A helix-borne phenylalanine, grouped with a leucine and a methionine, gives this site an oily patch amid charged side chains. The target is a tRNA-binding domain-containing protein from Bilateria, possibly just one domain of it, and the binder is a three-helix, 69-residue minibinder. All structures and binding outcomes here are computed, not measured.

Target: MEFIKSLTVTTSSCLPDKQAEVVSEPPPNEPKDQKPKKEKKRKKPKEQKEAVAELPVDVGRLDLRIGKVESVERHPDADTLYLLKINCGEEKPRTVCSGLVKHVTIDELKDRLVVVLCNLKPVKMRGVTSEAMVMCASSESGVEVLSPPGNSQPGDLVYCEGYTRQPDPVMNPKKKIFETVAPDLHTNNNLEACYKNVPFTIPEKGVCVAKTLKNVPVK

Starting binder: QSEEERDKQAFLRALTMQLMIRLLPTGDEKDFLGIFDDVAEDVAGPNPSPSMRRLIRFLRRRIRNHFSQ

Folding the sequences together gives this model.
Amino acid sequence: MEFIKSLTVTTSSCLPDKQAEVVSEPPPNEPKDQKPKKEKKRKKPKEQKEAVAELPVDVGRLDLRIGKVESVERHPDADTLYLLKINCGEEKPRTVCSGLVKHVTIDELKDRLVVVLCNLKPVKMRGVTSEAMVMCASSESGVEVLSPPGNSQPGDLVYCEGYTRQPDPVMNPKKKIFETVAPDLHTNNNLEACYKNVPFTIPEKGVCVAKTLKNVPVK
Amino acid sequence: QSEEERDKQAFLRALTMQLMIRLLPTGDEKDFLGIFDDVAEDVAGPNPSPSMRRLIRFLRRRIRNHFSQ
Repeated sequence: MEFIKSLTVTTSSCLPDKQAEVVSEPPPNEPKDQKPKKEKKRKKPKEQKEAVAELPVDVGRLDLRIGKVESVERHPDADTLYLLKINCGEEKPRTVCSGLVKHVTIDELKDRLVVVLCNLKPVKMRGVTSEAMVMCASSESGVEVLSPPGNSQPGDLVYCEGYTRQPDPVMNPKKKIFETVAPDLHTNNNLEACYKNVPFTIPEKGVCVAKTLKNVPVK
Repeated sequence: QSEEERDKQAFLRALTMQLMIRLLPTGDEKDFLGIFDDVAEDVAGPNPSPSMRRLIRFLRRRIRNHFSQ
């Protein structure tokens, strides 16, 4: 994951300013002088706040639920991905692509209760649309699928005390909700999955935990 | 800052977040690149500008170099 983060830091020196290999498109849009103005709609002036304040960006914006893995198979077009069907308490199970092949066996995943992030924008992964994410404790030394309390049921909602659970149906990536929340997702010294040291809790049932990975990112 | 530079920064941020969501640490090069291609198309659209295409190609090469150590 450190490599992935490094991709954002390369723009200052990596943006080629000389690779004129493709001059096939004429950059000169004829200038027309000025145009314009573009007032043309440049600013949507009526974006009046319709009396609804902006919601705070915190863990309450994540739709974290408990799911049960009903089937696990290898992804047909990717050697490192599983293709999961997960019952999240909805009418139909979700299809999820997860990079767990080198970390968890099929037998360990089948029929397992897992923590699922359900309001990510669905995305295609090697030809299959993934509708959620299985939450894991993740470090360079290992990846562990989080475990909810043993008496959890599919569809149980995950809460963090002190935060209002108010997820959008689907998070808009341009609002940077997950990007803002994710750095504060971690396991603590007691193996509990947390947001800012507040455990992921299923009310009346307990907290979600990693197996051995303390003080590592949760994603 | 120019509109082009703002577009590249927005693309890089969205790309990185989507890769972090979809990838775990020990993927192989083929799957990483396939997911990168899917994410880049999702974020940049099917017809990115020439400068955006150059950036995508540069990033793809950097990924290949990462796996070839």

The first candidate puts tryptophan in place of the binder's Ile21 and lysine in place of Ile35, making for a far worse predicted binder. Ile21, in helix 1, rests on that patch, the target's Leu120, Met133 and Phe178; Ile35, in helix 2, lies against its Leu81 and Arg126. No reliable pose emerges, so crowding and charge repulsion are only suspects.

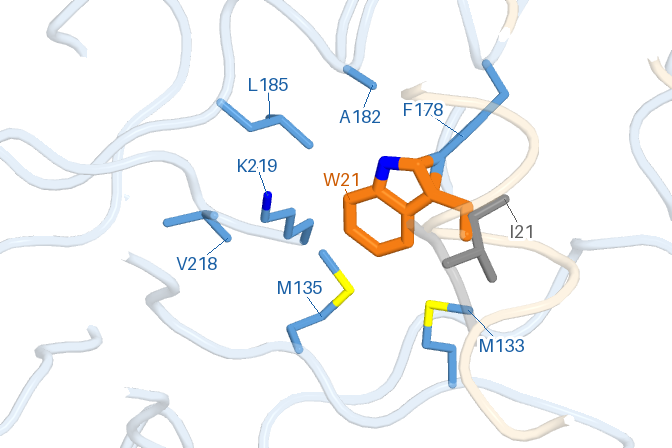
Tryptophan in place of Ile21 near target Met133 and Phe178, with the old side chain gray, the new orange and target residues blue. The close-ups each come from a single predicted structure, whose polar contacts are dashed; a bond that most other predictions lack is treated as absent in the text.

With glutamate in place of Ile21 and threonine in place of Ile63, the variant is predicted to bind more weakly than the running best. Glu21 keeps the target's Met133 and Phe178 but loses Leu120, while Thr63, in helix 3, still meets its Phe3. Both swaps bring polarity to greasy surfaces, a plausible cost.

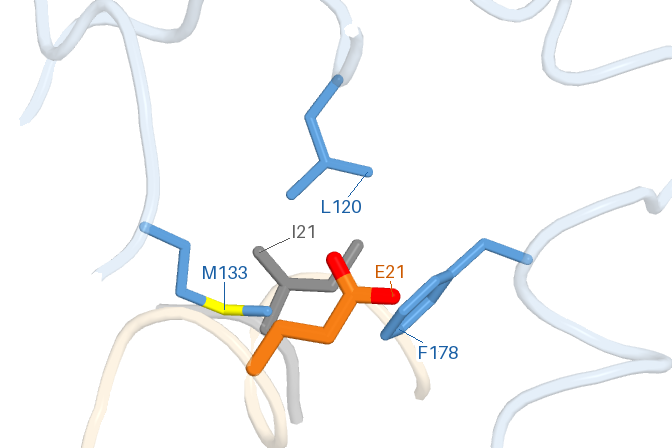
Glutamate in place of Ile21, with target Leu120, Met133 and Phe178.

For valine in place of Arg62 and lysine in place of Ile63, predicted affinity falls sharply. Arg62 hydrogen-bonds to the target's Ser6 and Thr10, which valine's side chain cannot do, and lysine would bring charge toward its Phe3. Without a trustworthy pose, both explanations remain conjecture.

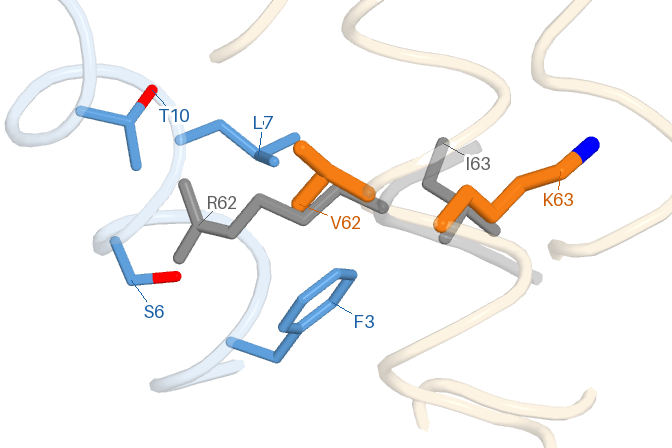
Valine and lysine in place of Arg62 and Ile63, overlaid on the earlier pose with target Phe3, Ser6, Leu7 and Thr10.

Tyrosine in place of Leu55 with leucine in place of Ile63 makes for a worse modelled binder. Position 55, in helix 3, has no lasting target contact either way, and Leu63 still touches the target's Phe3. Elsewhere, binder Asp42 loses its salt bridge to target Lys121, so the effect may be indirect.

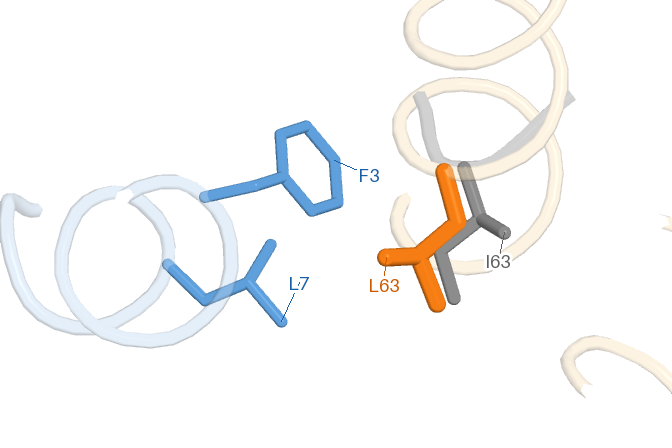
Leucine in place of Ile63, with target Phe3 and Leu7.

The variant with phenylalanine in place of Met17 and valine in place of Phe58 is a stronger predicted binder. In helix 1, Phe17 keeps methionine's contacts with the target's Phe178 and Glu179 and adds Ala182; in helix 3, Val58 gives up the target's Thr10. The broad ring may cover its patch better, though neither swap is tested alone. This becomes the running best.

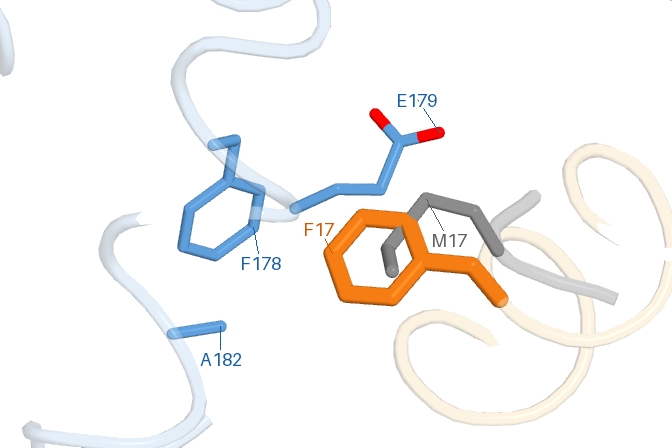
Phenylalanine in place of Met17, with target Phe178, Glu179 and Ala182.

With glutamine in place of both Glu3 and Asp28, computed affinity declines. The binder's position 3 stays off the interface. Gln28, in the loop after helix 1, keeps the target's Thr80 and removes a like-charge pairing with its Asp79. That ought to help, but binder Ile21 meanwhile slips off target Met133.

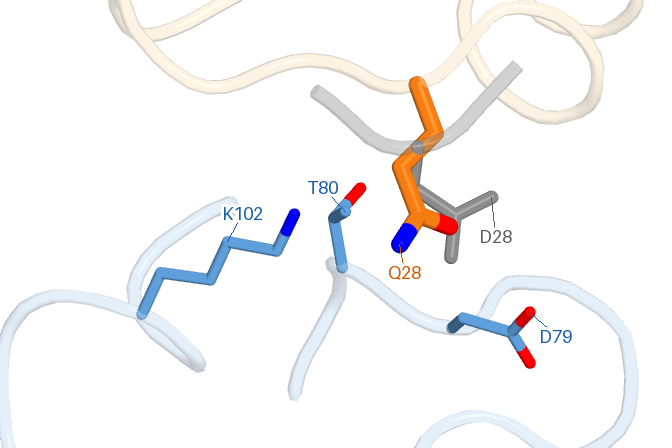
Glutamine in place of Asp28, with target Asp79, Thr80 and Lys102.

Asparagine in place of Asp38 and leucine in place of Asp42 make for a much worse predicted binder. From helix 2, Asp38 hydrogen-bonds to the backbone of the target's Arg126, and Asp42 pairs with its Lys121. No dependable pose results, but removing acids that face such a basic stretch is a likely cause.

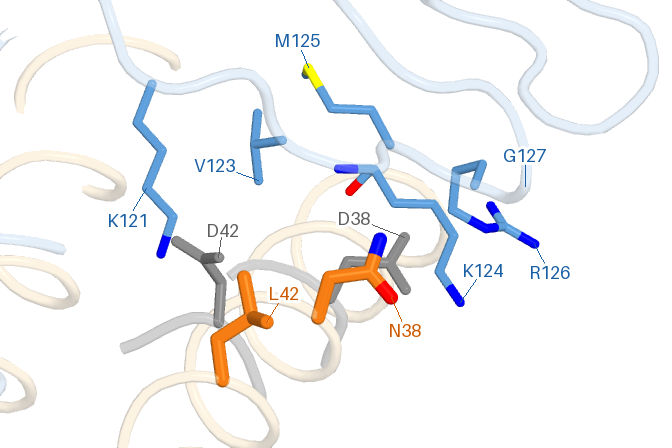
Asparagine and leucine in place of Asp38 and Asp42, overlaid on the earlier pose with target Lys121 and Val123 through Gly127.

The candidate with serine in place of Arg13 and arginine in place of Asn65 is expected to bind more strongly than the running best. In helix 1, Arg13 only grazed the target's Lys176, a like charge; Ser13 sits against its Thr11. Position 65, in helix 3, remains uninvolved. The binder shifts, its Asp7 pairing with target Lys174 and its Phe11 settling on target Lys121 and Pro173. Shedding a long cationic side chain may permit this, though the swaps are not separated. Both are carried forward.

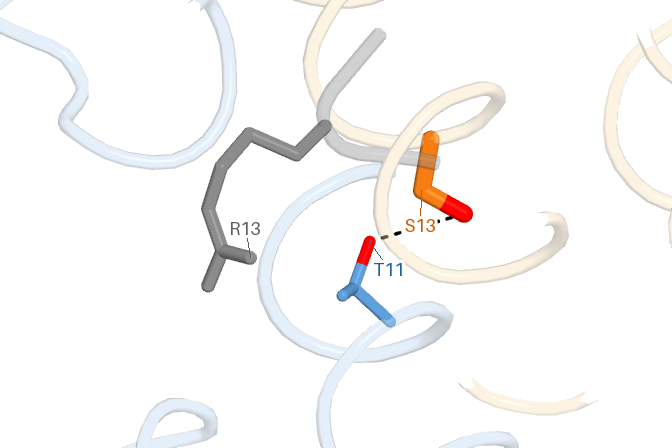
Serine in place of Arg13, with target Thr11 and the old binder overlaid on the new pose.

For phenylalanine in place of Leu19 and tyrosine in place of Leu23, modelled affinity drops steeply. These helix 1 leucines lay on the target's Val123 and Met125; both rings go to its Ile4 instead. The binder moves and loses the new Asp7 and Phe11 contacts, suggesting that the rings fit the previous arrangement poorly.

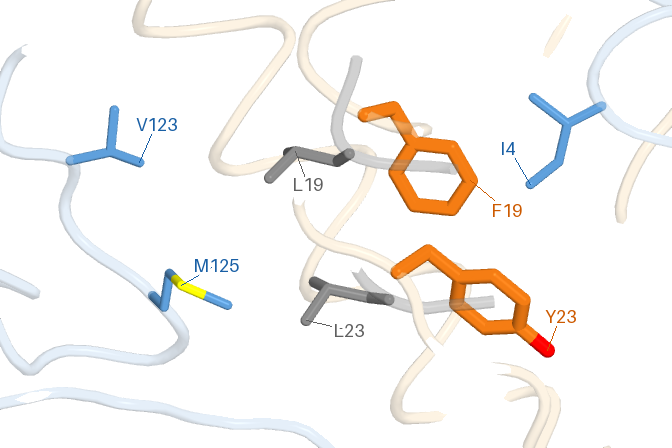
Phenylalanine and tyrosine in place of Leu19 and Leu23, with target Ile4, Val123 and Met125.

Valine in place of Thr16 and arginine in place of Pro25 make for a far worse computed binder. Position 16, in helix 1, merely brushes the target's Leu7 either way. The loop proline hardly met the target, whereas arginine reaches its Leu100, Cys136 and Val143 and adds hydrogen bonds. Yet the binder's Leu15 and Leu19 leave target Val123, perhaps outweighing those gains.

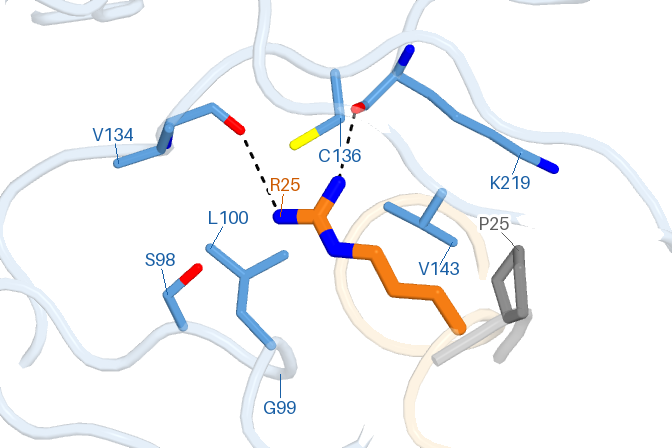
Arginine in place of Pro25, with target residues including Leu100, Cys136 and Val143.

The variant with aspartate in place of Glu4 and glutamate in place of Ala10 is a weaker predicted binder. Neither new helix 1 residue holds the target, and Ala10 had only skimmed its Lys174. The pose changes and the binder's Asp7 and Phe11 contacts go, for no obvious local reason.

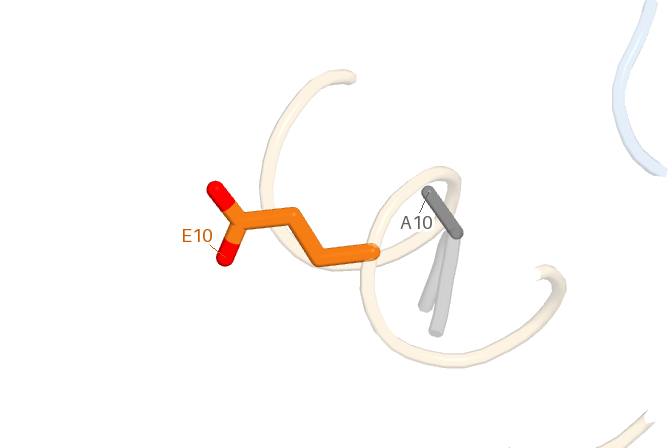
Glutamate in place of Ala10, with the old binder overlaid on the new pose and no target residue close enough to draw.

With leucine in place of Ala14 and valine in place of Thr16, expected affinity declines steeply. Ala14, in helix 1, nestles against the target's Pro173 and Lys174; leucine keeps Pro173 but trades Lys174 for Lys176 as the binder shifts. Its bulk may be responsible, although Val16, again just brushing target Leu7, features in both this loss and an earlier one.

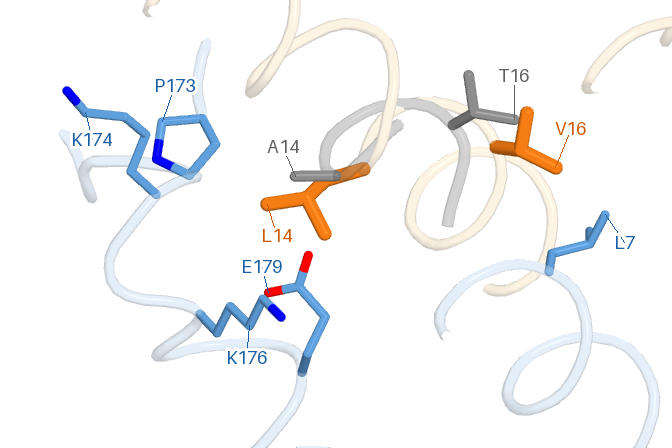
Leucine and valine in place of Ala14 and Thr16, with target Leu7, Pro173, Lys174, Lys176 and Glu179.

Glutamine in place of Glu3 with aspartate in place of Glu4 makes for a worse modelled binder. Neither position, at the start of helix 1, has steady target contact before or after. The binder nonetheless moves and forfeits its Asp7 and Phe11 contacts, a shift the local chemistry does not explain.

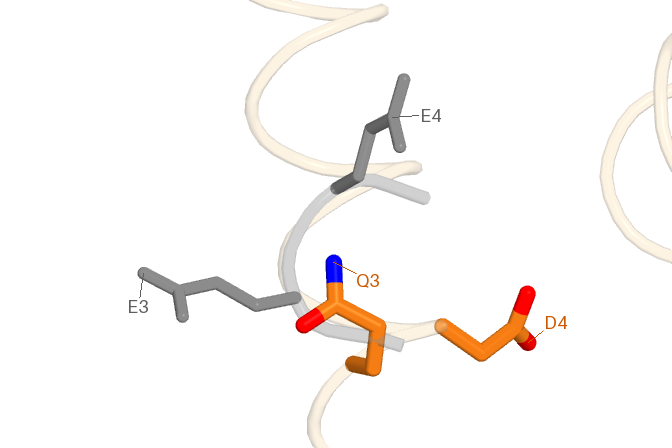
Glutamine and aspartate in place of Glu3 and Glu4, with the old binder overlaid on the new pose and no target residue close enough to draw.

The candidate with leucine in place of both Asp31 and Asp38 is predicted to bind far more weakly. In helix 2, Asp31 hydrogen-bonds to the target's Asp79 backbone and Thr80, and Asp38 to its Arg126 and Gly127 backbone. Leu31 only packs, on target Ala78, Leu81 and Arg126, while Leu38 disengages. Packing apparently cannot replace those polar anchors.

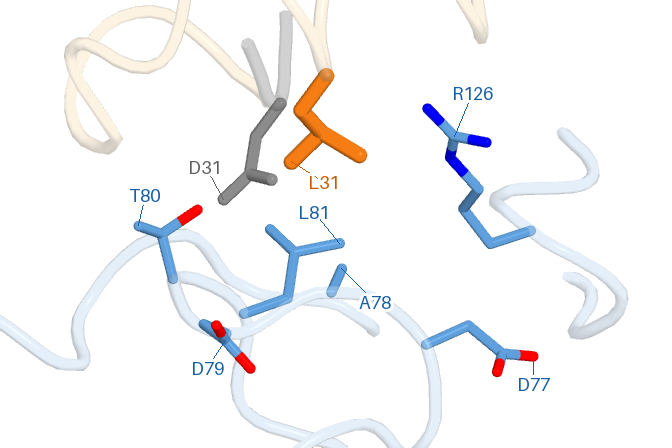
Leucine in place of Asp31, with target Asp77 through Leu81 and Arg126.

For glycine in place of Ala14 and phenylalanine in place of Met20, computed affinity declines. Gly14 scarcely reaches the target's Pro173, and Phe20, also in helix 1, exchanges methionine's contact with target Phe3 for Leu7. Alanine may be the right size here, and it favors helix more than glycine, but neither replacement for it is tested alone.

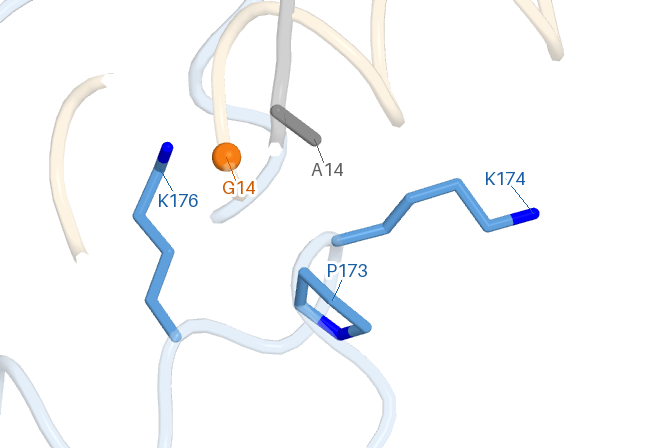
Glycine in place of Ala14, with target Pro173, Lys174 and Lys176.

Glutamate in place of Asp31 and valine in place of Ile35 make for a far worse predicted binder. Glu31 preserves the hydrogen bonds to the target's Asp79 and Thr80, and Val35, like isoleucine, touches its Met125 and Arg126. The contacts do not explain so large a drop; exact side-chain length may matter.

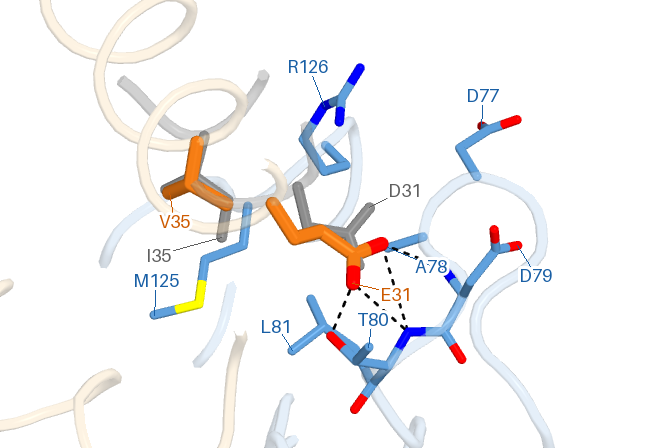
Glutamate and valine in place of Asp31 and Ile35, with target Asp77 through Leu81, Met125 and Arg126.

The best design overall therefore carries Ser13, Phe17, Val58 and Arg65. It is predicted to bind far better than the start, with a confidently modelled interface.

Final binder: QSEEERDKQAFLSALTFQLMIRLLPTGDEKDFLGIFDDVAEDVAGPNPSPSMRRLIRVLRRRIRRHFSQ

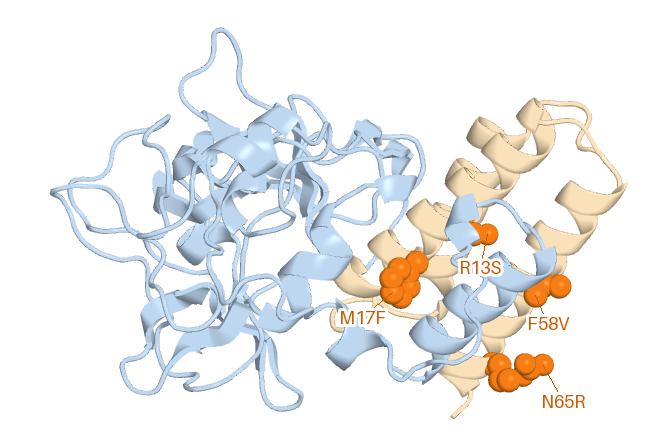
The final complex, with the target pale blue, the binder pale orange and side chains that differ from the start as orange spheres.

With every swap paired, the preferences for single positions are inferences. In helix 1, the predictions favor serine at 13, alanine at 14 against the target's Pro173, phenylalanine at 17 beside its Ile4, Leu7 and Glu179, isoleucine at 21 on its Phe178, and leucines at 19 and 23 on its Val123 and Met125. They favor a pose in which binder Asp7 and Phe11 engage target Lys174. In helix 2, they favor aspartates at 31 and 38 to hydrogen-bond with the target's loops, with isoleucine at 35 between them; in helix 3, arginine at 62, against target Phe3. They disfavor extra bulk at 14, 19, 21 and 23, charge on the oily patches, and hydrophobic replacements for the aspartates. Even conservative swaps away from the interface can cost the preferred pose.